The binder covered a patch of a PadR family transcriptional regulator from Streptomyces, formed by short helices and their neighboring loops. A tryptophan, a tyrosine, prolines and glycines gave this surface a largely nonpolar middle, with charged and polar side chains around the rim.

Target sequence: MTVRIPRKTRRIIMALHNAQRPLTGGDLCRITCHWPGTVYPALEQLERAGWIEKRPTPKSIHGYQLTDRGRQHAGLPARGGGPLEKAGD

Starting binder, a 74-residue miniprotein: SPEVDEEVLRLLRRAKASGPEKRREIVKEALRIFMKANGIPKSYGKYLLRFVLELLEQGSPEEAFAQLKKAAAQ

Structure prediction before any mutation:
Amino acid sequence: MTVRIPRKTRRIIMALHNAQRPLTGGDLCRITCHWPGTVYPALEQLERAGWIEKRPTPKSIHGYQLTDRGRQHAGLPARGGGPLEKAGD
Amino acid sequence: SPEVDEEVLRLLRRAKASGPEKRREIVKEALRIFMKANGIPKSYGKYLLRFVLELLEQGSPEEAFAQLKKAAAQ
């Protein structure tokens, strides 16, 4: 599947890639400076495509993280051998 | 409007103190008032509901309202 990644969606992907932990939609609004009307539809689309998956945090059942598929399609490097990377897969 | 802000915050405080079903309904009412006052289309209601419910889960009603106002100003 060839997908152009809109700038706003790329910012969400980069935030998830850099966080070293799952992020909620609220976290993503704060980090990317985009309002919920932009962030949540993008999360729905990314989840449907299999690029992100839900991953609960200690404070919320609504966290998200990138999948290996998502990193590959976004042209992002594997994160390497951190504890989250192993647990998140 | 200060009157609208006070009513929305009051509702969010009550929602935080309520069980999950009642919380969802109170936040819907708070958002109806907030969205009407700020000219936000109804189609965004489900996303703002998720946003506010998640914020209430993690923190205070005051912080949730501050973040809601910040998001609406963008």

The binder's third helix made most of the contact. Its Tyr44, Tyr47, Leu48 and Phe51 lay across the target's Trp35, Pro36, Gly37 and Tyr40, while its Arg50 and Glu54 added polar interactions. All structures and effects described here came from calculation, and none from experiment. Each trial mutated the reference, meaning the best binder so far.

## Trial 1: R50Q

With R50Q, in the third helix, computed binding went up. Arg50 had rested on the target's Tyr40, formed a salt bridge with its Glu44 and hydrogen-bonded to its Tyr64. Glutamine kept only the packing, but the binder's Lys46 now paired with Glu44, and its Tyr47 gained a hydrogen bond to the same carboxylate. The shorter, neutral side chain may have left Glu44 free for these partners. This variant became the reference.

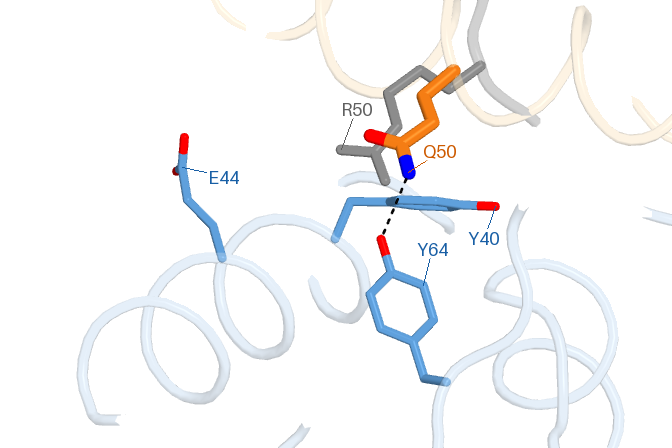
R50Q beside the target's Tyr40, Glu44 and Tyr64, with the old side chain gray, the new one orange and target residues blue. Here and below, any dashes link polar atoms that lie close in one sampled model; a bond that most other predictions lack is treated as absent in the text.

## Trial 2: K46W + E57K

K46W + E57K came out far behind in the prediction, with no dependable placement on the target. Tryptophan could not replace Lys46's salt bridge to the target's Glu44. Lysine reversed the charge of Glu57, which had hydrogen-bonded to Ser60 and the Ile61 backbone in a target loop. Either change could have been responsible.

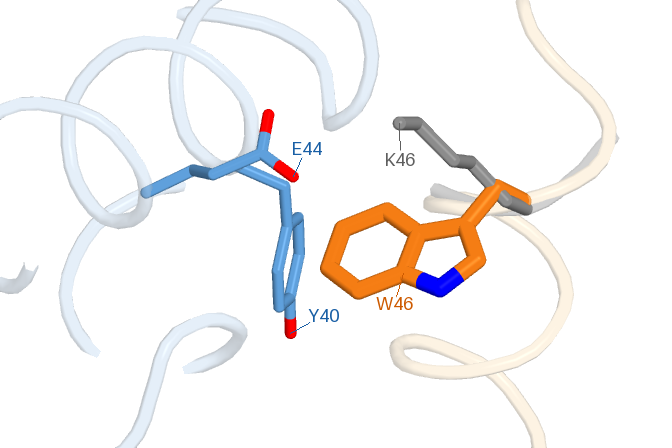
K46W near the target's Tyr40 and Glu44, with the variant laid onto the earlier design's pose.

## Trial 3: F51L + A71S

Computed binding went down with F51L + A71S, and the arrangement of the complex became uncertain. Phe51 had lain against the target's Gly26, Cys29, Pro36 and Tyr40, and Ala71, in the binder's tail, had also touched Pro36. A smaller side chain at one site and a more polar one at the other may have loosened this packing.

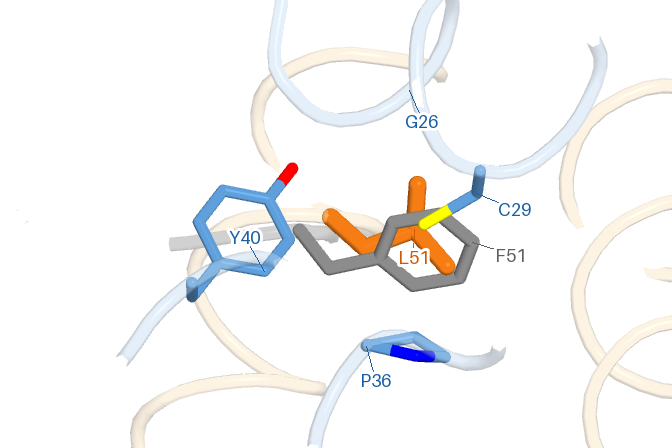
F51L among the target's Gly26, Cys29, Pro36 and Tyr40.

## Trial 4: A71K

A71K alone sent computed binding sharply down. A long, charged side chain replaced the methyl group that had touched the target's Pro36. No reliable binding geometry emerged, so the contacts could not show why this design suffered.

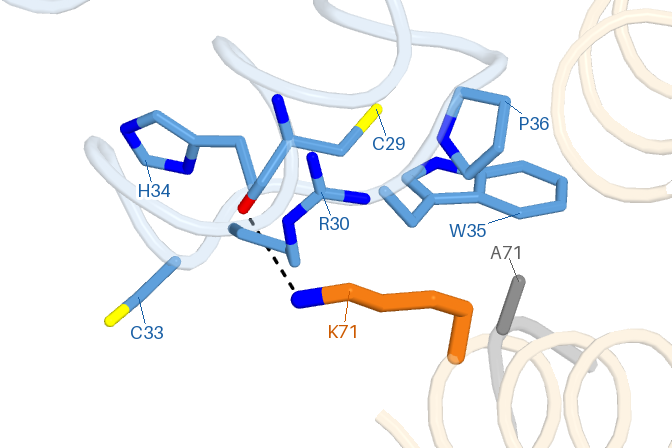
A71K near the target's Cys29, Arg30, Cys33, His34, Trp35 and Pro36.

## Trial 5: Y44F + E57R

The pair Y44F + E57R fell behind in the prediction. Tyr44, which had covered the target's Trp35 and Gly37, lost its hydroxyl, while arginine replaced the glutamate that had bonded to the loop at the target's Ser60. The binder's position was unresolved, and the two effects could not be separated.

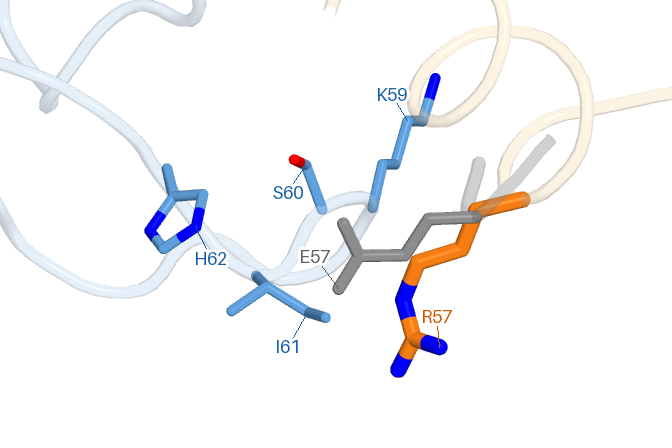
E57R beside the target's Lys59, Ser60, Ile61 and His62.

## Trial 6: Y44R

Y44R lowered computed binding greatly and left the docking in doubt. A flexible, charged arginine was probably a poor substitute for a ring lying against the target's Trp35 and Gly37. Glycine has no side chain, so it offers a flat stretch of backbone that an aromatic ring can cover closely.

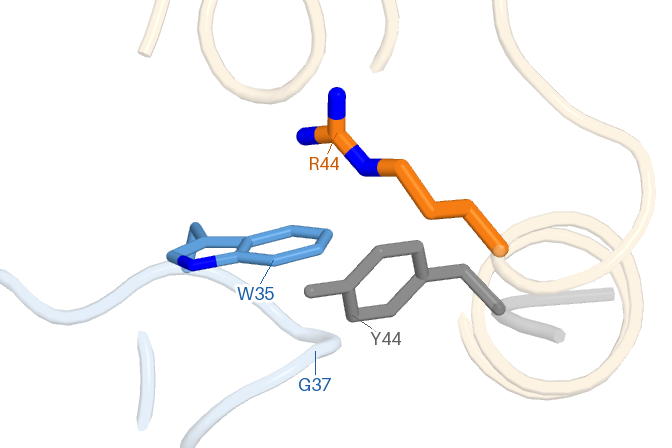
Y44R at the target's Trp35 and Gly37.

## Trial 7: A71M

With A71M, the design came out behind in the prediction, again without a settled orientation. Methionine was nonpolar like the alanine that had touched the target's Pro36, but considerably longer. Adding hydrophobic bulk here did not help, for reasons the contacts left open.

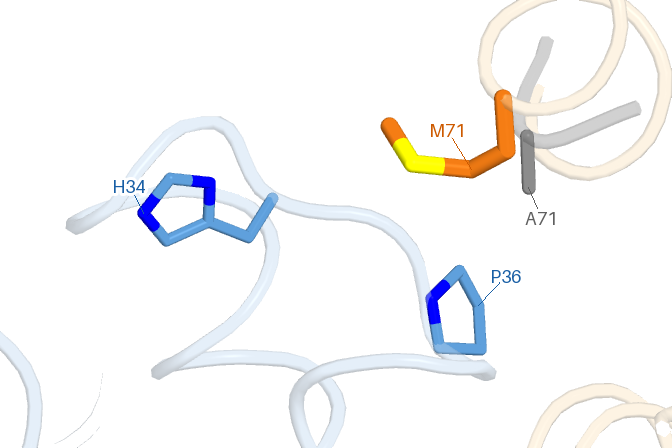
A71M near the target's His34 and Pro36.

## Trial 8: E54V

Computed binding dropped steeply with E54V, and no trustworthy complex was obtained. Glu54 had hydrogen-bonded to the target's Tyr40 and leaned on both that ring and His62. Valine is too short to reach as far, cannot accept a side-chain hydrogen bond and is less comfortable in a helix, any of which could have contributed.

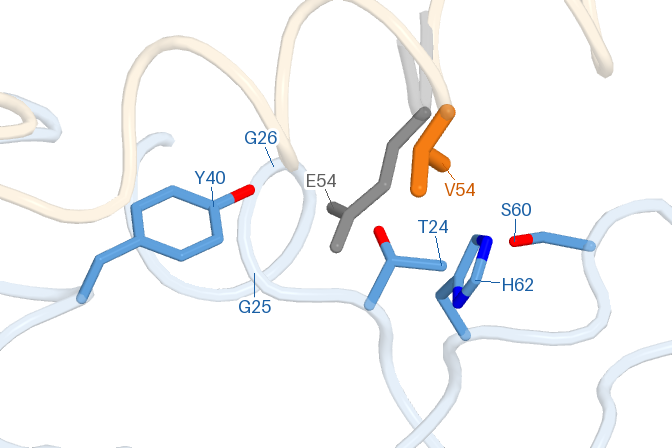
E54V near the target's Gly26, Tyr40 and His62, with the variant laid onto the earlier design's pose.

## Trial 9: L48A

L48A put the design far behind in the prediction, with its placement uncertain. Leu48 had pressed against the ring of the target's Pro36. Trimming it to a methyl group probably left a gap in the nonpolar center, and may also have weakened the binder's own packing.

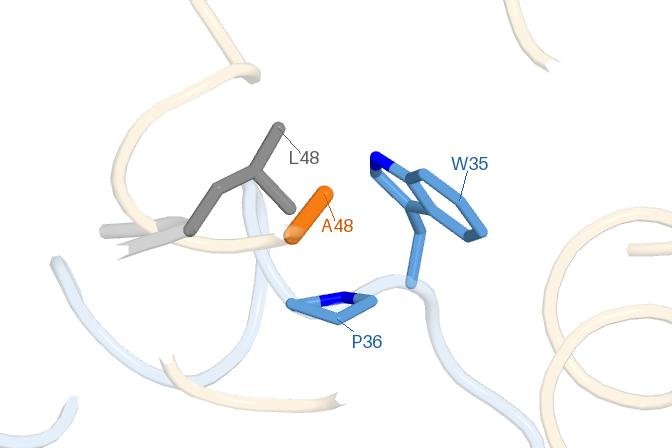
L48A beside the target's Trp35 and Pro36.

## Trial 10: E57W

E57W left computed binding about level. Glu57's hydrogen bonds to the target's Ser60 and Ile61 backbone gave way to tryptophan packing against Lys59 and Ile61, and the binder's Glu54 shifted its contact from the target's His62 to Ile61. This loop seemed to accept nonpolar contact in exchange for polar bonds. The mutation was not kept.

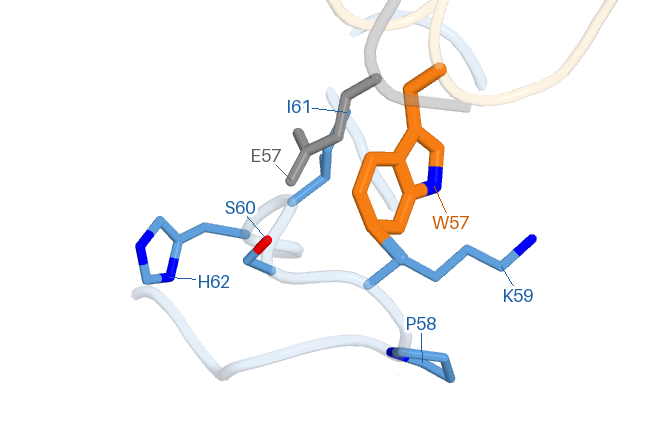
E57W along the target's Pro58, Lys59, Ser60, Ile61 and His62.

## Trial 11: L55E

L55E came out ahead in the prediction. Leu55, in the third helix, had only grazed the target's Arg30, whereas glutamate formed a salt bridge with it. A nonpolar side chain with little to cover had apparently been exchanged for one that complemented the charge at the rim. The new reference carried R50Q + L55E.

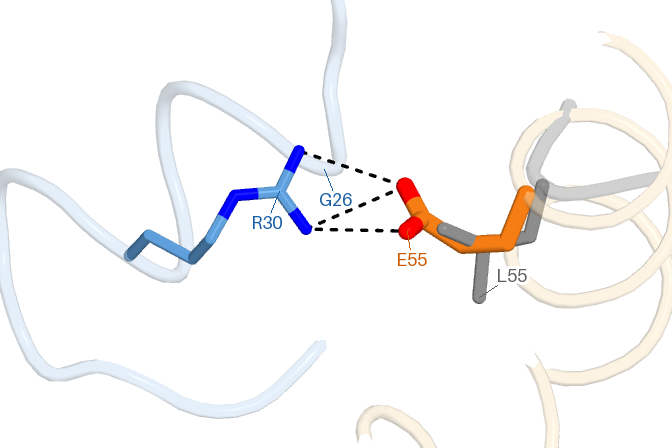
L55E near the target's Gly26 and Arg30.

## Trial 12: F51L

On its own, F51L took computed binding far down. Leucine still touched the target's Pro36 and Tyr40 but no longer reached Gly26 or Cys29, and the binder's Ile40 and Leu48 lost contact with the target's Trp35. The binder's Tyr47 picked up Pro36, and its Glu54 bonded to the backbone of the target's Gly25 and Gly26, without making up the loss. The full phenyl ring seemed necessary to fill this site, consistent with trial 3.

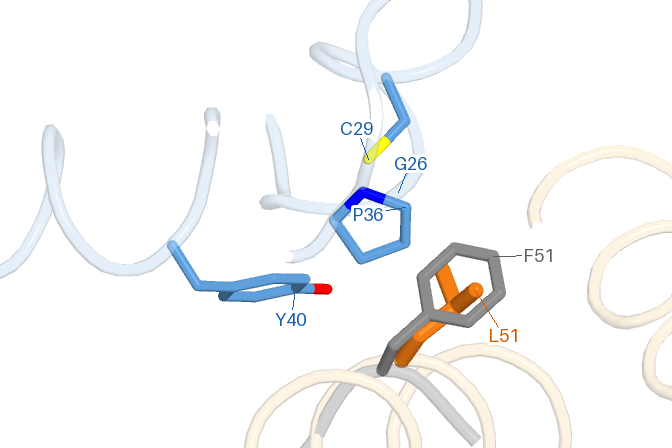
F51L against the target's Gly26, Cys29, Pro36 and Tyr40.

## Trial 13: Y47F

Computed binding was essentially unchanged by Y47F. Phenylalanine kept the packing on the target's Tyr40 and Pro41 and gave up the hydrogen bond to Glu44. In this setting the hydroxyl therefore appeared to add little. The reference retained tyrosine.

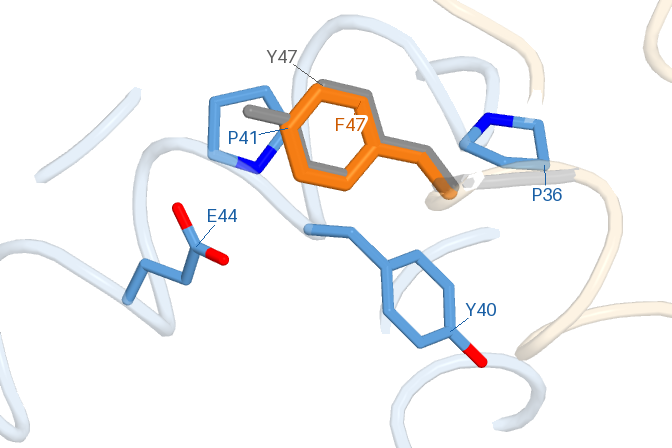
Y47F beside the target's Pro36, Tyr40, Pro41 and Glu44.

## Trial 14: Q58N + A71K

With Q58N + A71K, computed binding rose substantially. Gln58, in the third helix, had rested on the target's Lys59 and Ser60, while asparagine only brushed Ile61. Lys71 gave up alanine's contact with the target's Pro36 and merely skimmed Trp35. The binder's Glu57 stopped packing on Ser60 and now packed against and hydrogen-bonded to the target's His62. Meanwhile, the binder's Phe51 lost the target's Cys29, and its Lys46 came near the like-charged Arg48 of the target.

The new bond to His62 may have helped, but these contacts did not explain so large a gain. A71K had fared badly in trial 4, before L55E was present, and Q58N was never tried alone, so neither could be given the credit. Both entered the reference.

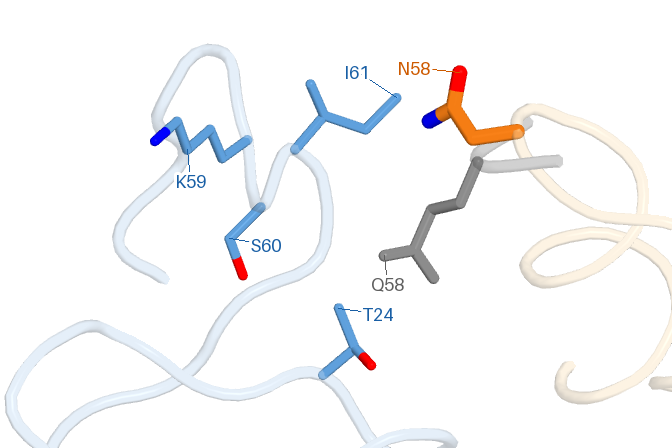
Q58N near the target's Thr24, Lys59, Ser60 and Ile61.

## Trial 15: A72F

A72F, in the binder's tail, came out behind in the prediction. Alanine had lightly touched the target's Trp35 and Thr38, and the much larger ring still only grazed Trp35. Elsewhere the binder's Asn58 gained contact with the target's Lys59, but its Glu57 lost its hold on His62, which may have accounted for the decline.

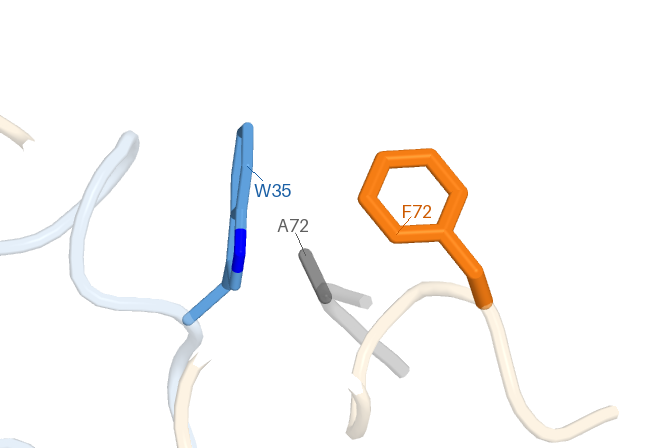
A72F near the target's Trp35, with the old binder laid onto the new pose.

## Trial 16: L68W

Computed binding declined with L68W, in the fourth helix. This position hydrogen-bonded to the target's Trp35 through the backbone both before and after, so the larger side chain added no direct contact. The binder's Gln67 gained packing on the target's Pro36, and its Lys46 moved away from the target's Arg48. Neither shift explained the loss.

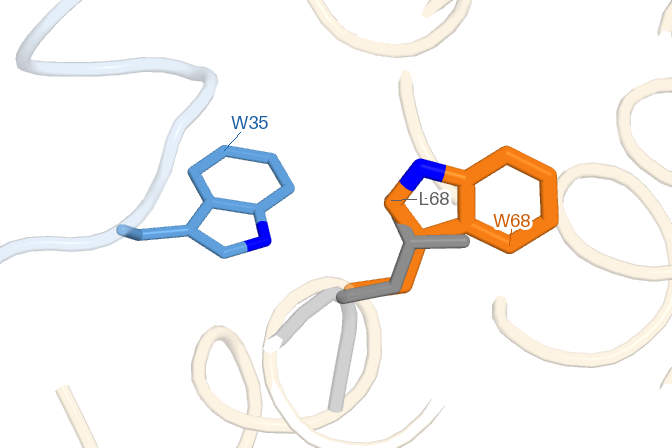
L68W beside the target's Trp35.

## Trial 17: E55W

E55W fell a long way behind in the prediction, and the binder had no well-defined position. The mutation removed the salt bridge with the target's Arg30 and put a bulky ring in its place. Together with trial 11, this suggested that the site favored a complementary charge over hydrophobic surface.

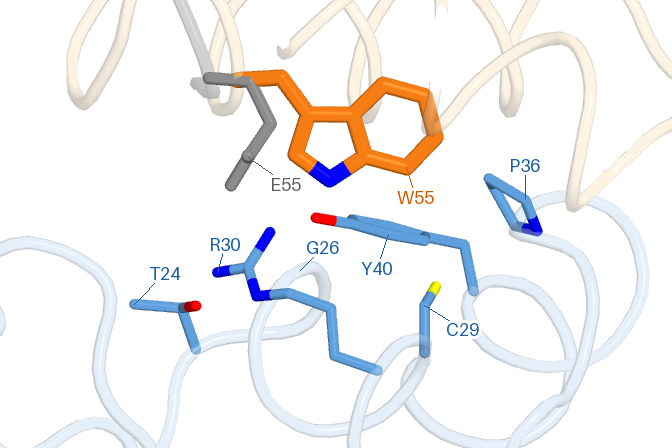
E55W near the target's Gly26, Cys29, Arg30 and Pro36, with the variant laid onto the earlier design's pose.

## Trial 18: Y47F + E55D

For Y47F + E55D, computed binding went down sharply and the modelled complex was unreliable. Phenylalanine removed the hydrogen bond to the target's Glu44, while aspartate kept the charge facing its Arg30 but shortened the reach. Since Y47F had been neutral in trial 13, aspartate was the likelier cause, although the reference had changed since then and E55D was not tested alone.

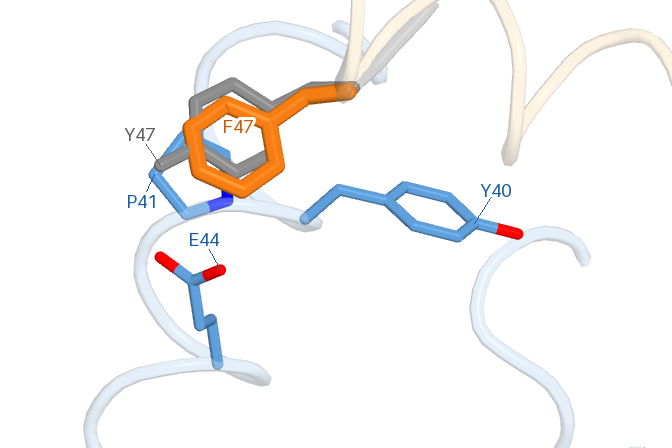
Y47F near the target's Tyr40, Pro41 and Glu44, with the variant laid onto the earlier design's pose.

## Trial 19: A30F + Y44D

A30F + Y44D came out behind in the prediction. Position 30, in the binder's second helix, made no lasting target contact with either side chain. Asp44 hydrogen-bonded to the target's Trp35 but lost tyrosine's packing on Trp35 and Gly37. Among other shifts, the binder's Leu68 exchanged its backbone bond to Trp35 for packing. Losing the ring plausibly hurt, as in trial 6, though an effect of A30F on the fold could not be excluded.

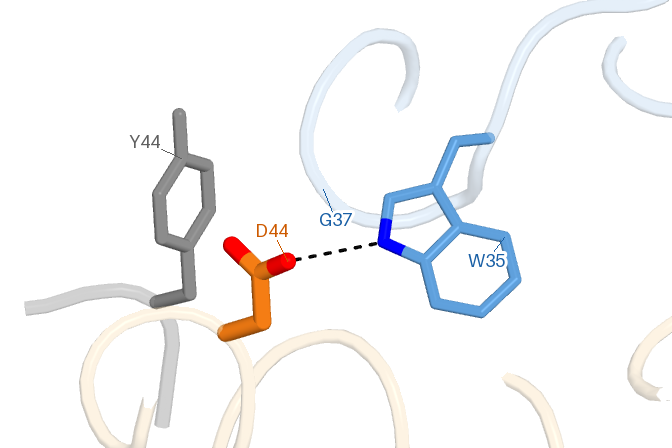
Y44D at the target's Trp35 and Gly37.

## The resulting design

The best design was the one from trial 14, carrying R50Q + L55E + Q58N + A71K. It stood far ahead of the starting binder in the prediction, with a confidently modelled interface.

Final sequence: SPEVDEEVLRLLRRAKASGPEKRREIVKEALRIFMKANGIPKSYGKYLLQFVLEELENGSPEEAFAQLKKKAAQ

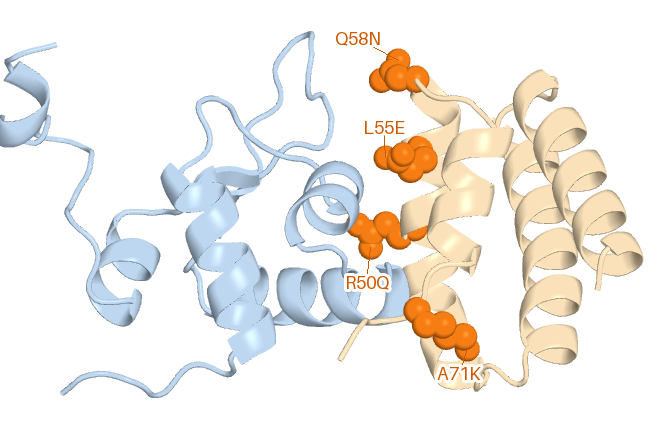
The final complex, with the target pale blue, the binder pale orange and side chains that differ from the start shown as orange spheres.

The predictions favored large nonpolar side chains over the middle of the target. The binder's Phe51 covered Gly26, Pro36 and Tyr40, its Leu48 covered Trp35 and Pro36, and its Tyr44 lay on Trp35 and Gly37. At binder position 47, either tyrosine or phenylalanine could cover the target's Tyr40 and Pro41. The binder's Ile40 and the backbone at its Leu68 and Lys70 completed the hold on Trp35.

At the rim, the predictions favored polar side chains with suitable reach: glutamate at 54 for the target's Tyr40, glutamate at 55 for its Arg30, and glutamine rather than arginine at 50, with the binder's Lys46 serving the target's Glu44. Position 57 tolerated tryptophan as well as glutamate, while Asn58 and Lys71 were supported only as a pair. The changes to avoid, according to the predictions, were shrinking Leu48 or Phe51, putting a charge in place of Tyr44, making 54 or 55 hydrophobic, and adding aromatic bulk at 68 or 72.